# A helical minibinder against a Bacillales dehydrogenase

The starting design is a 93-residue minibinder that lays its third and fourth helices across a largely aromatic surface of a dehydrogenase from Bacillales.

Target sequence: MTLKWKIENSIFDSLFEADVWADSIANEMYAKLYDGYDTCDYKIAYGLAFRLAAIEEFRVITDNSIEDRYKVWVMPSTKGRIFQ

Starting binder: SKELIKLVEEKIAKLEAAKGKEPKEILKIVIEVVEDVMKKMKMPEFIKAIFNIILKEAKKMKNPSLSQALDIIEMALFLLHMVKGLLEKEAAQ

Co-folded model of the target and the binder:
Amino acid sequence: MTLKWKIENSIFDSLFEADVWADSIANEMYAKLYDGYDTCDYKIAYGLAFRLAAIEEFRVITDNSIEDRYKVWVMPSTKGRIFQ
Amino acid sequence: SKELIKLVEEKIAKLEAAKGKEPKEILKIVIEVVEDVMKKMKMPEFIKAIFNIILKEAKKMKNPSLSQALDIIEMALFLLHMVKGLLEKEAAQ
């Protein structure tokens, strides 16, 4: 029921560095160390969501409603067509 | 569908052509492209989630640096290439 979260405030200057970091976060989430990640760096949120979406077991959900915060978490996947 | 693949290809070309423009114009084009794709194509929740991250940040940047604008357009391009690949895989089945 309750999601386990990792919350960070680090911001990377480059897309490449943020992407490398997002890869490490995706690996930790795949290993179930936590279910969601809360960041102020849109580059990390992007890279993370992209990587989690490639994991068949996961349904990726984001919440971008709060200024300067990006929340990305996973739930069990549901089957469906991707495009019409 | 073949029509959706052509749409995505046209958008990729439009973004590639925009890389030489001023930072604000780059972001304007990214917003237009992403919104148009999202309007014309029904897409899975996870793809919408990623596009919405791009849109939120592109709309928030009032005075983007060239580096910031190029980061945004590259993010949009990479996602469009993934979308194209998924559409091509679906069409081959």

At the centre, binder Ile50, Ile53, Ile54, Met75, Phe78, Leu79 and Met82 cover the target helix bearing Tyr42, Tyr46 and Phe50. On one side, binder Lys56 and Lys60 reach the target loop running from Asn64 to Arg69. On the other, helix 4 and the loop before helix 3 gather around Phe83 in the target's tail.

All structures here are models, and the effects on binding are predicted from them rather than measured. Each trial mutates the parent, meaning the best binder so far.

## The target's tail and the helix ends

Trial 1 is Glu90Asp/Gln93Asp. Binder Glu90 lies against target Phe83 and forms a salt bridge with target Arg81, while Gln93 has no stable partner. The variant is predicted to bind about as well as the parent and is set aside. Neither aspartate holds a contact, which suggests that this salt bridge is dispensable.

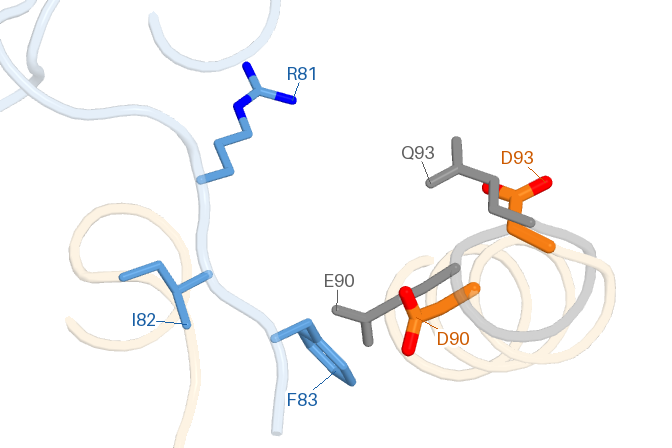
Glu90Asp/Gln93Asp near target Arg81, Ile82 and Phe83, with old side chains gray, new ones orange and target residues blue. Here and below, any dashes link polar atoms that lie close in one sampled model; the discussion ignores those that don't recur across predictions.

Trial 2, Lys42Gln, changes a loop residue resting on target Gln84. Predicted binding is essentially unchanged, and the parent stays. The glutamine only grazes target Phe83, so the lysine side chain probably contributes little.

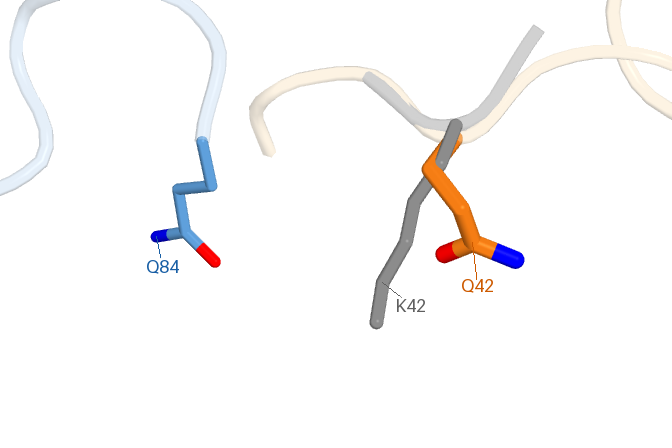
Lys42Gln beside target Gln84.

Trial 3, Glu57Gln/Glu90Gln, neutralizes two acids: Glu57, which touches target Tyr42 and hydrogen-bonds to target Tyr70, and Glu90, beside target Arg81 and Phe83. This is a better predicted binder and becomes the parent. Gln57 keeps the same contacts, while Gln90 trades the salt bridge for a hydrogen bond to the backbone of target Phe83. Binder Lys42 also gains a main-chain hydrogen bond with target Gln84. A closer hold on the tail may explain the gain, though neither mutation is tested alone.

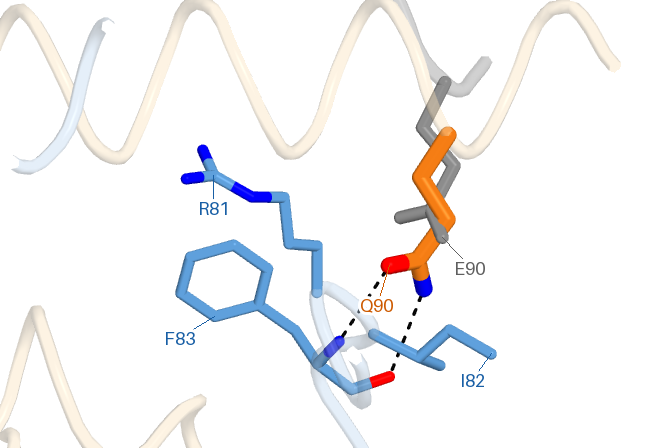
Glu90Gln with target Arg81, Ile82 and Phe83.

## Helix 3 and the loop before it

In trial 4, Lys60His replaces the lysine paired with target Asp68. The mutation is expected to hurt. Histidine finds no lasting contact, presumably because it is shorter and mostly uncharged.

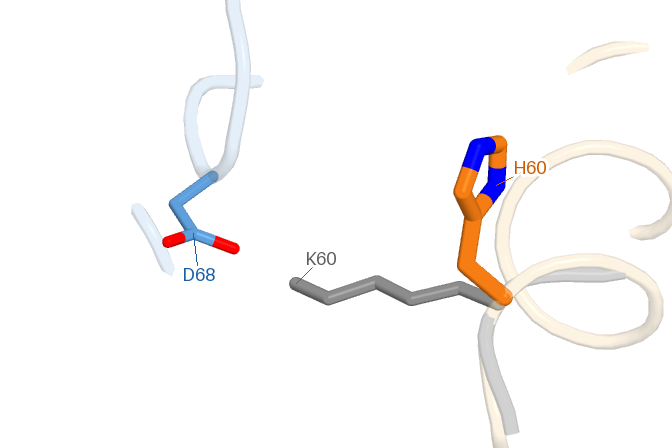
Lys60His and target Asp68.

Trial 5, Ala49Gln, enlarges a residue that sits against Thr62 on a target strand. The variant is predicted to bind worse. Glutamine hydrogen-bonds to that threonine's side chain and backbone, but binder Phe46 loses target Arg81, and binder Lys56 loses its bonds to the backbone of target Asn64 and Ile66. Accommodating the longer side chain seems to cost more than the new bonds return.

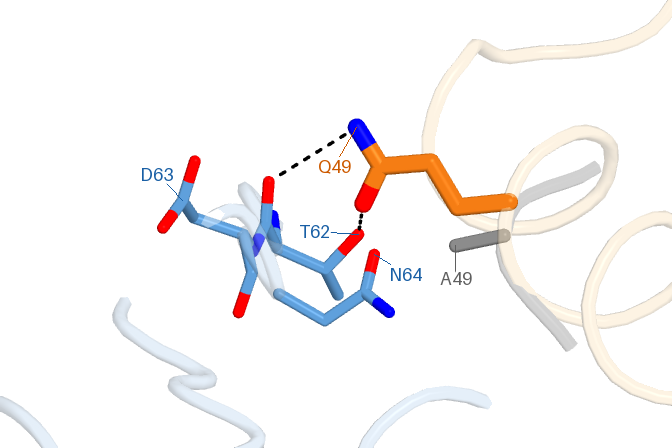
Ala49Gln near target Thr62, Asp63 and Asn64, with the old binder laid onto the new pose.

Trial 6 is Pro44Glu/Leu87Phe. The proline nestles against target Arg81, Ile82 and Phe83, and the leucine meets the same phenylalanine. The result is a far poorer predicted binder. It cannot be placed reliably on the target, so there are no contacts to explain the loss or to assign it to either mutation.

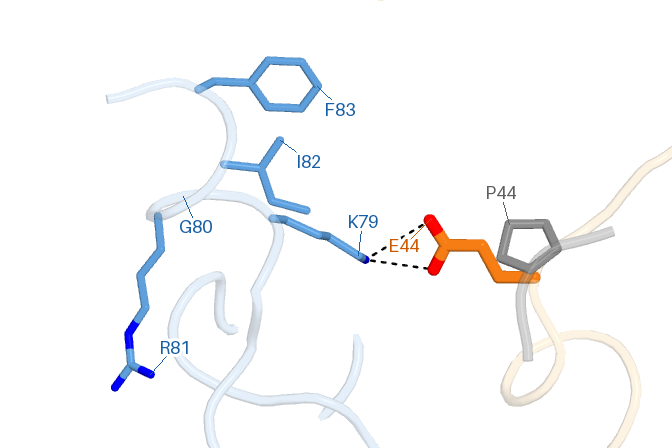
Pro44Glu beside target residues Lys79 through Phe83.

Trial 7, Ile47Leu, reshapes another neighbour of target Phe83. It is expected neither to help nor to hurt, and isoleucine stays. Leucine reaches the same ring, so the exact branching appears unimportant.

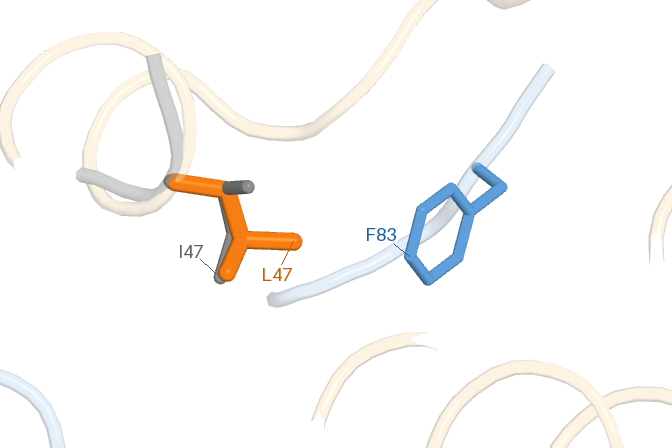
Ile47Leu against target Phe83.

## The aromatic centre and the neighbouring loop

Trial 8, Met75Ala, trims a residue that spans target Leu15, Tyr42 and Tyr46 and hydrogen-bonds to the last through its backbone. The variant is predicted to bind far worse. No dependable bound arrangement emerges, plausibly because alanine leaves a hollow in the middle of the interface.

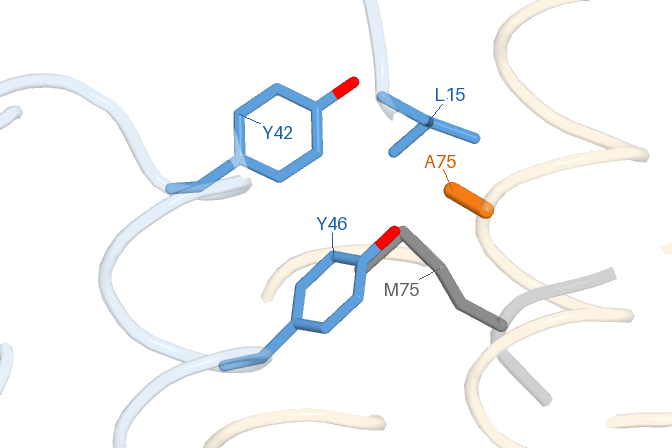
Met75Ala among target Leu15, Tyr42 and Tyr46.

Trial 9, Gln57Ile, replaces the amide that touches target Tyr42 and hydrogen-bonds to target Tyr70. This is a poorer predicted binder. Isoleucine contacts both rings but cannot bond to the hydroxyl, and nearby helix 3 contacts rearrange. Glutamate and glutamine both supply that bond, so a polar tip probably matters here.

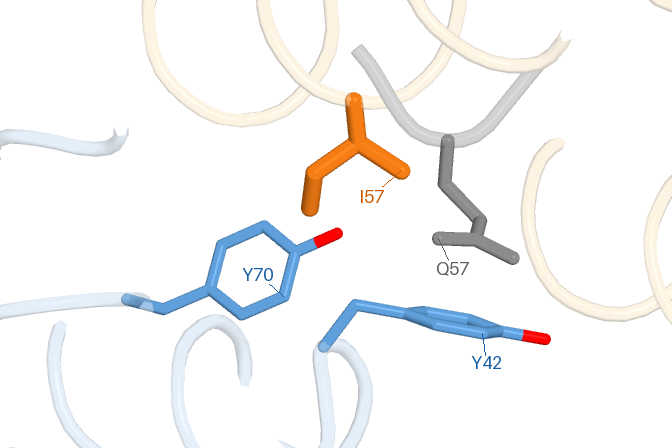
Gln57Ile with target Tyr42 and Tyr70.

In trial 10, Leu79Thr changes a helix 4 residue lying on target Phe50. The variant is predicted to bind far better and becomes the parent. Threonine gives up that contact and hydrogen-bonds to target Tyr46, while binder Ile47 loses touch with target Phe83. The likely benefit is a polar partner for a tyrosine hydroxyl in mostly hydrophobic surroundings.

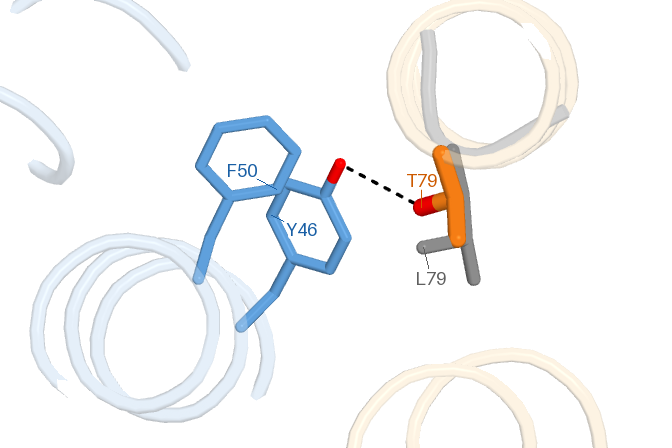
Leu79Thr with target Tyr46 and Phe50.

Trial 11 is Lys56Phe. The lysine lies along target Asn64 and Tyr70 and hydrogen-bonds to the target backbone at Asn64, Ile66 and Arg69. Predicted binding is about level, so lysine stays. Phenylalanine keeps the packing without those bonds, and the backbone of binder Ala49 gains a bond to target Thr62. Either packing is this position's main job or the new bond compensates.

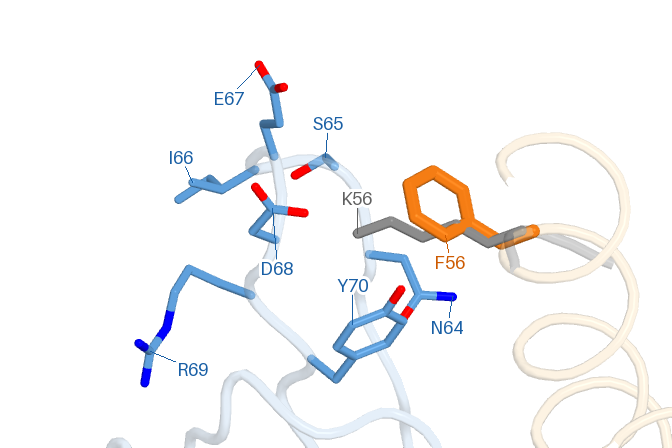
Lys56Phe beside target residues Asn64 through Tyr70.

Trial 12, Ala49Asn/Met75Leu, alters both the alanine on target Thr62 and the methionine across target Leu15, Tyr42 and Tyr46. Together they are expected to hurt badly. Asparagine hydrogen-bonds to the threonine, leucine reaches only target Tyr42, and the binder shifts, with Lys42 releasing target Gln84. Lost reach at 75 and added bulk at 49 would each fit earlier trials, but their shares cannot be separated.

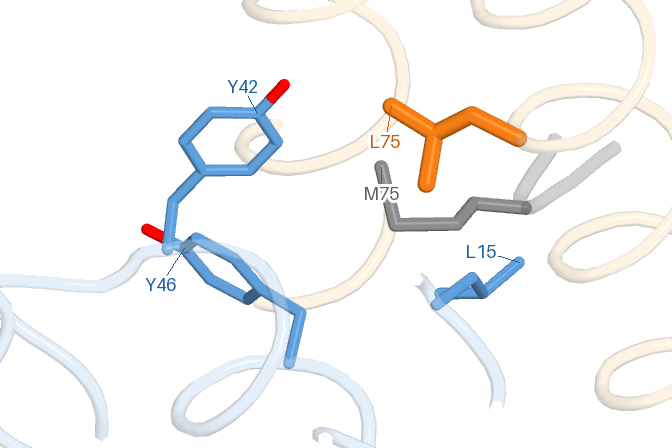
Met75Leu among target Leu15, Tyr42 and Tyr46.

Trial 13, Met75Tyr/Met82Leu, replaces that same central methionine and another that rests on target Phe50. The pair gives a poorer predicted binder. Leu82 keeps its partner, and Tyr75 retains the packing and adds target Lys43. However, the backbone bond to target Tyr46 disappears, as do the contacts of binder Ile50 with target Ala49 and binder Met61 with target Tyr42. A rigid ring may fit less well than flexible methionine, although the leucine could also be responsible.

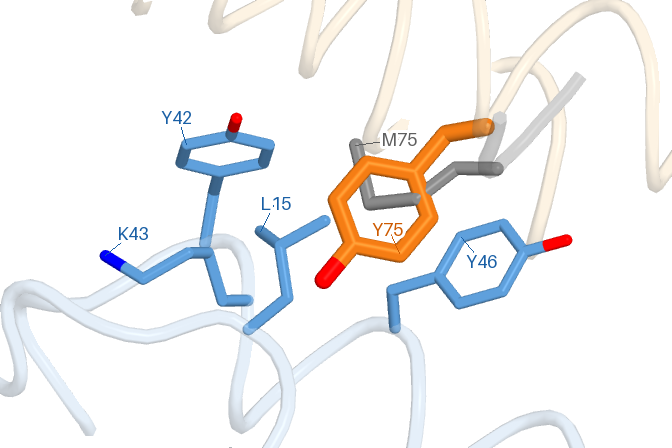
Met75Tyr with target Leu15, Tyr42, Lys43 and Tyr46.

Trial 14, Lys60Trp, returns to the salt bridge with target Asp68. The variant is predicted to bind worse. Tryptophan leans on target Glu67 instead, and contacts gained elsewhere do not make up the difference. As with histidine, losing the charge pair is the simplest explanation.

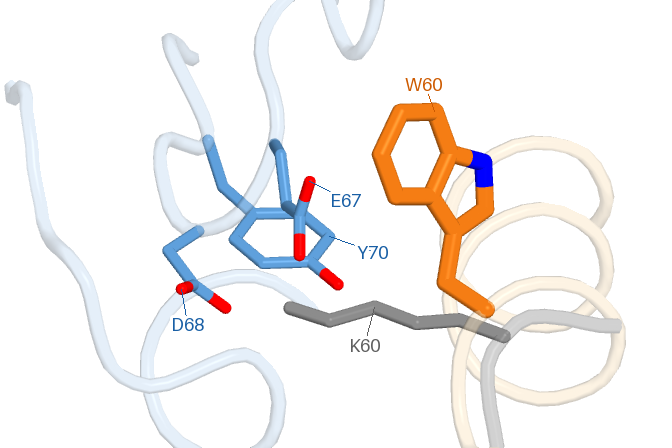
Lys60Trp near target Glu67, Asp68 and Tyr70.

Trial 15, Lys56Glu/Gln57Arg, changes the lysine that binds the target loop's backbone and the glutamine bonded to target Tyr70. This is a far poorer predicted binder. Glu56 has no settled contact, Arg57 hydrogen-bonds to target Tyr42 instead, and several tail contacts are lost. Unlike phenylalanine, glutamate preserves no packing at 56, and the acidic loop may repel it, but the missing bond to target Tyr70 could matter too.

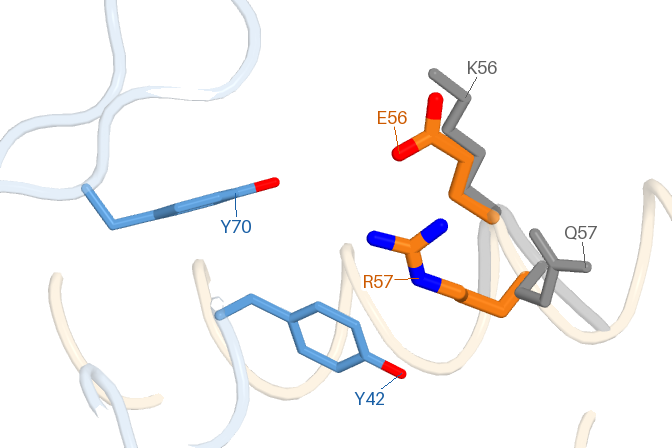
Lys56Glu/Gln57Arg near target Tyr42 and Tyr70, with the old binder laid onto the new pose.

## Between the target's tail and strand

Trial 16, Leu86Gln, puts an amide in place of a leucine touching target Phe83. The variant is predicted to bind much like the parent and is not carried forward. Glutamine still meets the ring, and binder Leu4 and Ile47 pick up tail contacts. This position apparently need not be strictly hydrophobic.

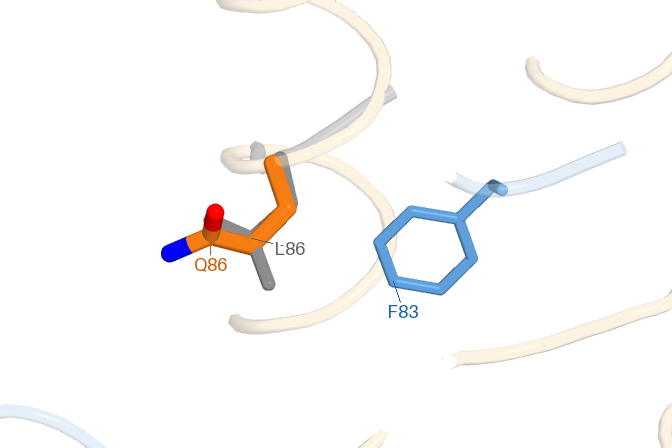
Leu86Gln against target Phe83.

Trial 17, Phe46Asp, replaces a ring lying among target Ala53, Val60 and Arg81. The mutation is expected to help greatly and is kept. Aspartate stays against the valine, hydrogen-bonds to its backbone and forms a salt bridge with the arginine. A backbone amide near a positive charge probably suits a carboxylate better than a phenyl ring, enough to outweigh contacts lost farther along helix 3.

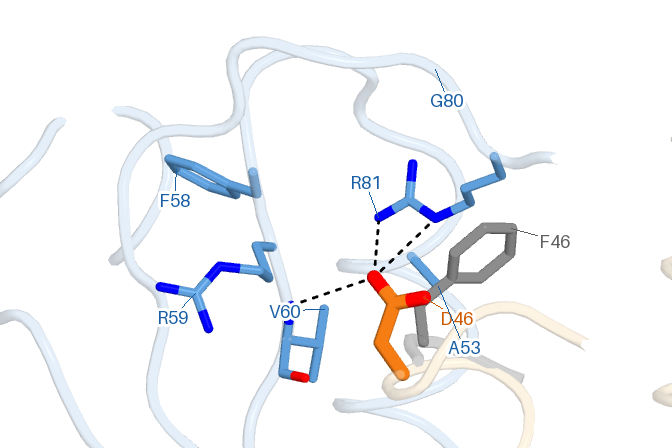
Phe46Asp with target Ala53, Val60, Arg81 and their neighbours.

## The whole interface

The best design of the series carries Phe46Asp/Glu57Gln/Leu79Thr/Glu90Gln. It is a far better predicted binder than the start, and its interface is modelled with confidence.

Final binder: SKELIKLVEEKIAKLEAAKGKEPKEILKIVIEVVEDVMKKMKMPEDIKAIFNIILKQAKKMKNPSLSQALDIIEMALFTLHMVKGLLEKQAAQ

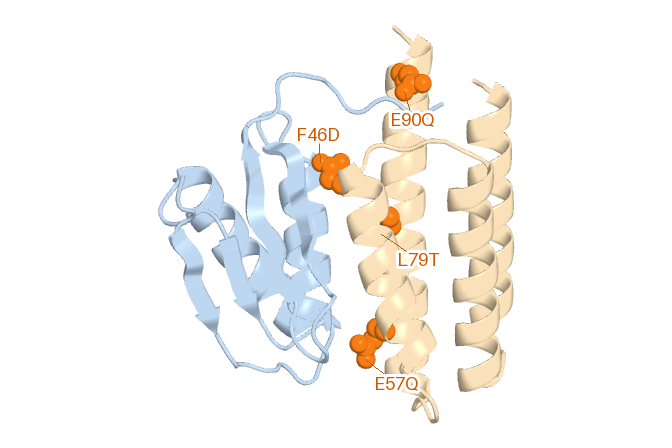
The final complex, with the target pale blue, the binder pale orange and side chains that differ from the start as orange spheres.

The predictions favor a hydrophobic face over target Tyr42, Tyr46, Phe50 and Phe83, with long, flexible Met75 at its centre and polar groups where the target offers a specific partner. The clearest cases are binder Asp46, facing target Arg81 and the Val60 backbone, and binder Thr79, facing target Tyr46. They also favor lysine at binder position 60 for target Asp68 and a hydrogen-bonding side chain at 57 for target Tyr70. Glutamines at 57 and 90 are preferred as a pair over glutamates.

Binder positions 42, 47 and 86 tolerate the replacements tried, and 56 accepts a ring that preserves its packing. The models argue against shortening Met75, enlarging Ala49, or trading the polar contacts at 57 and 60 for packing alone. Glutamate at 44 or 56, arginine at 57, tyrosine at 75, leucine at 82 and phenylalanine at 87 also call for caution, though each appears only within a double mutant that is predicted to bind worse.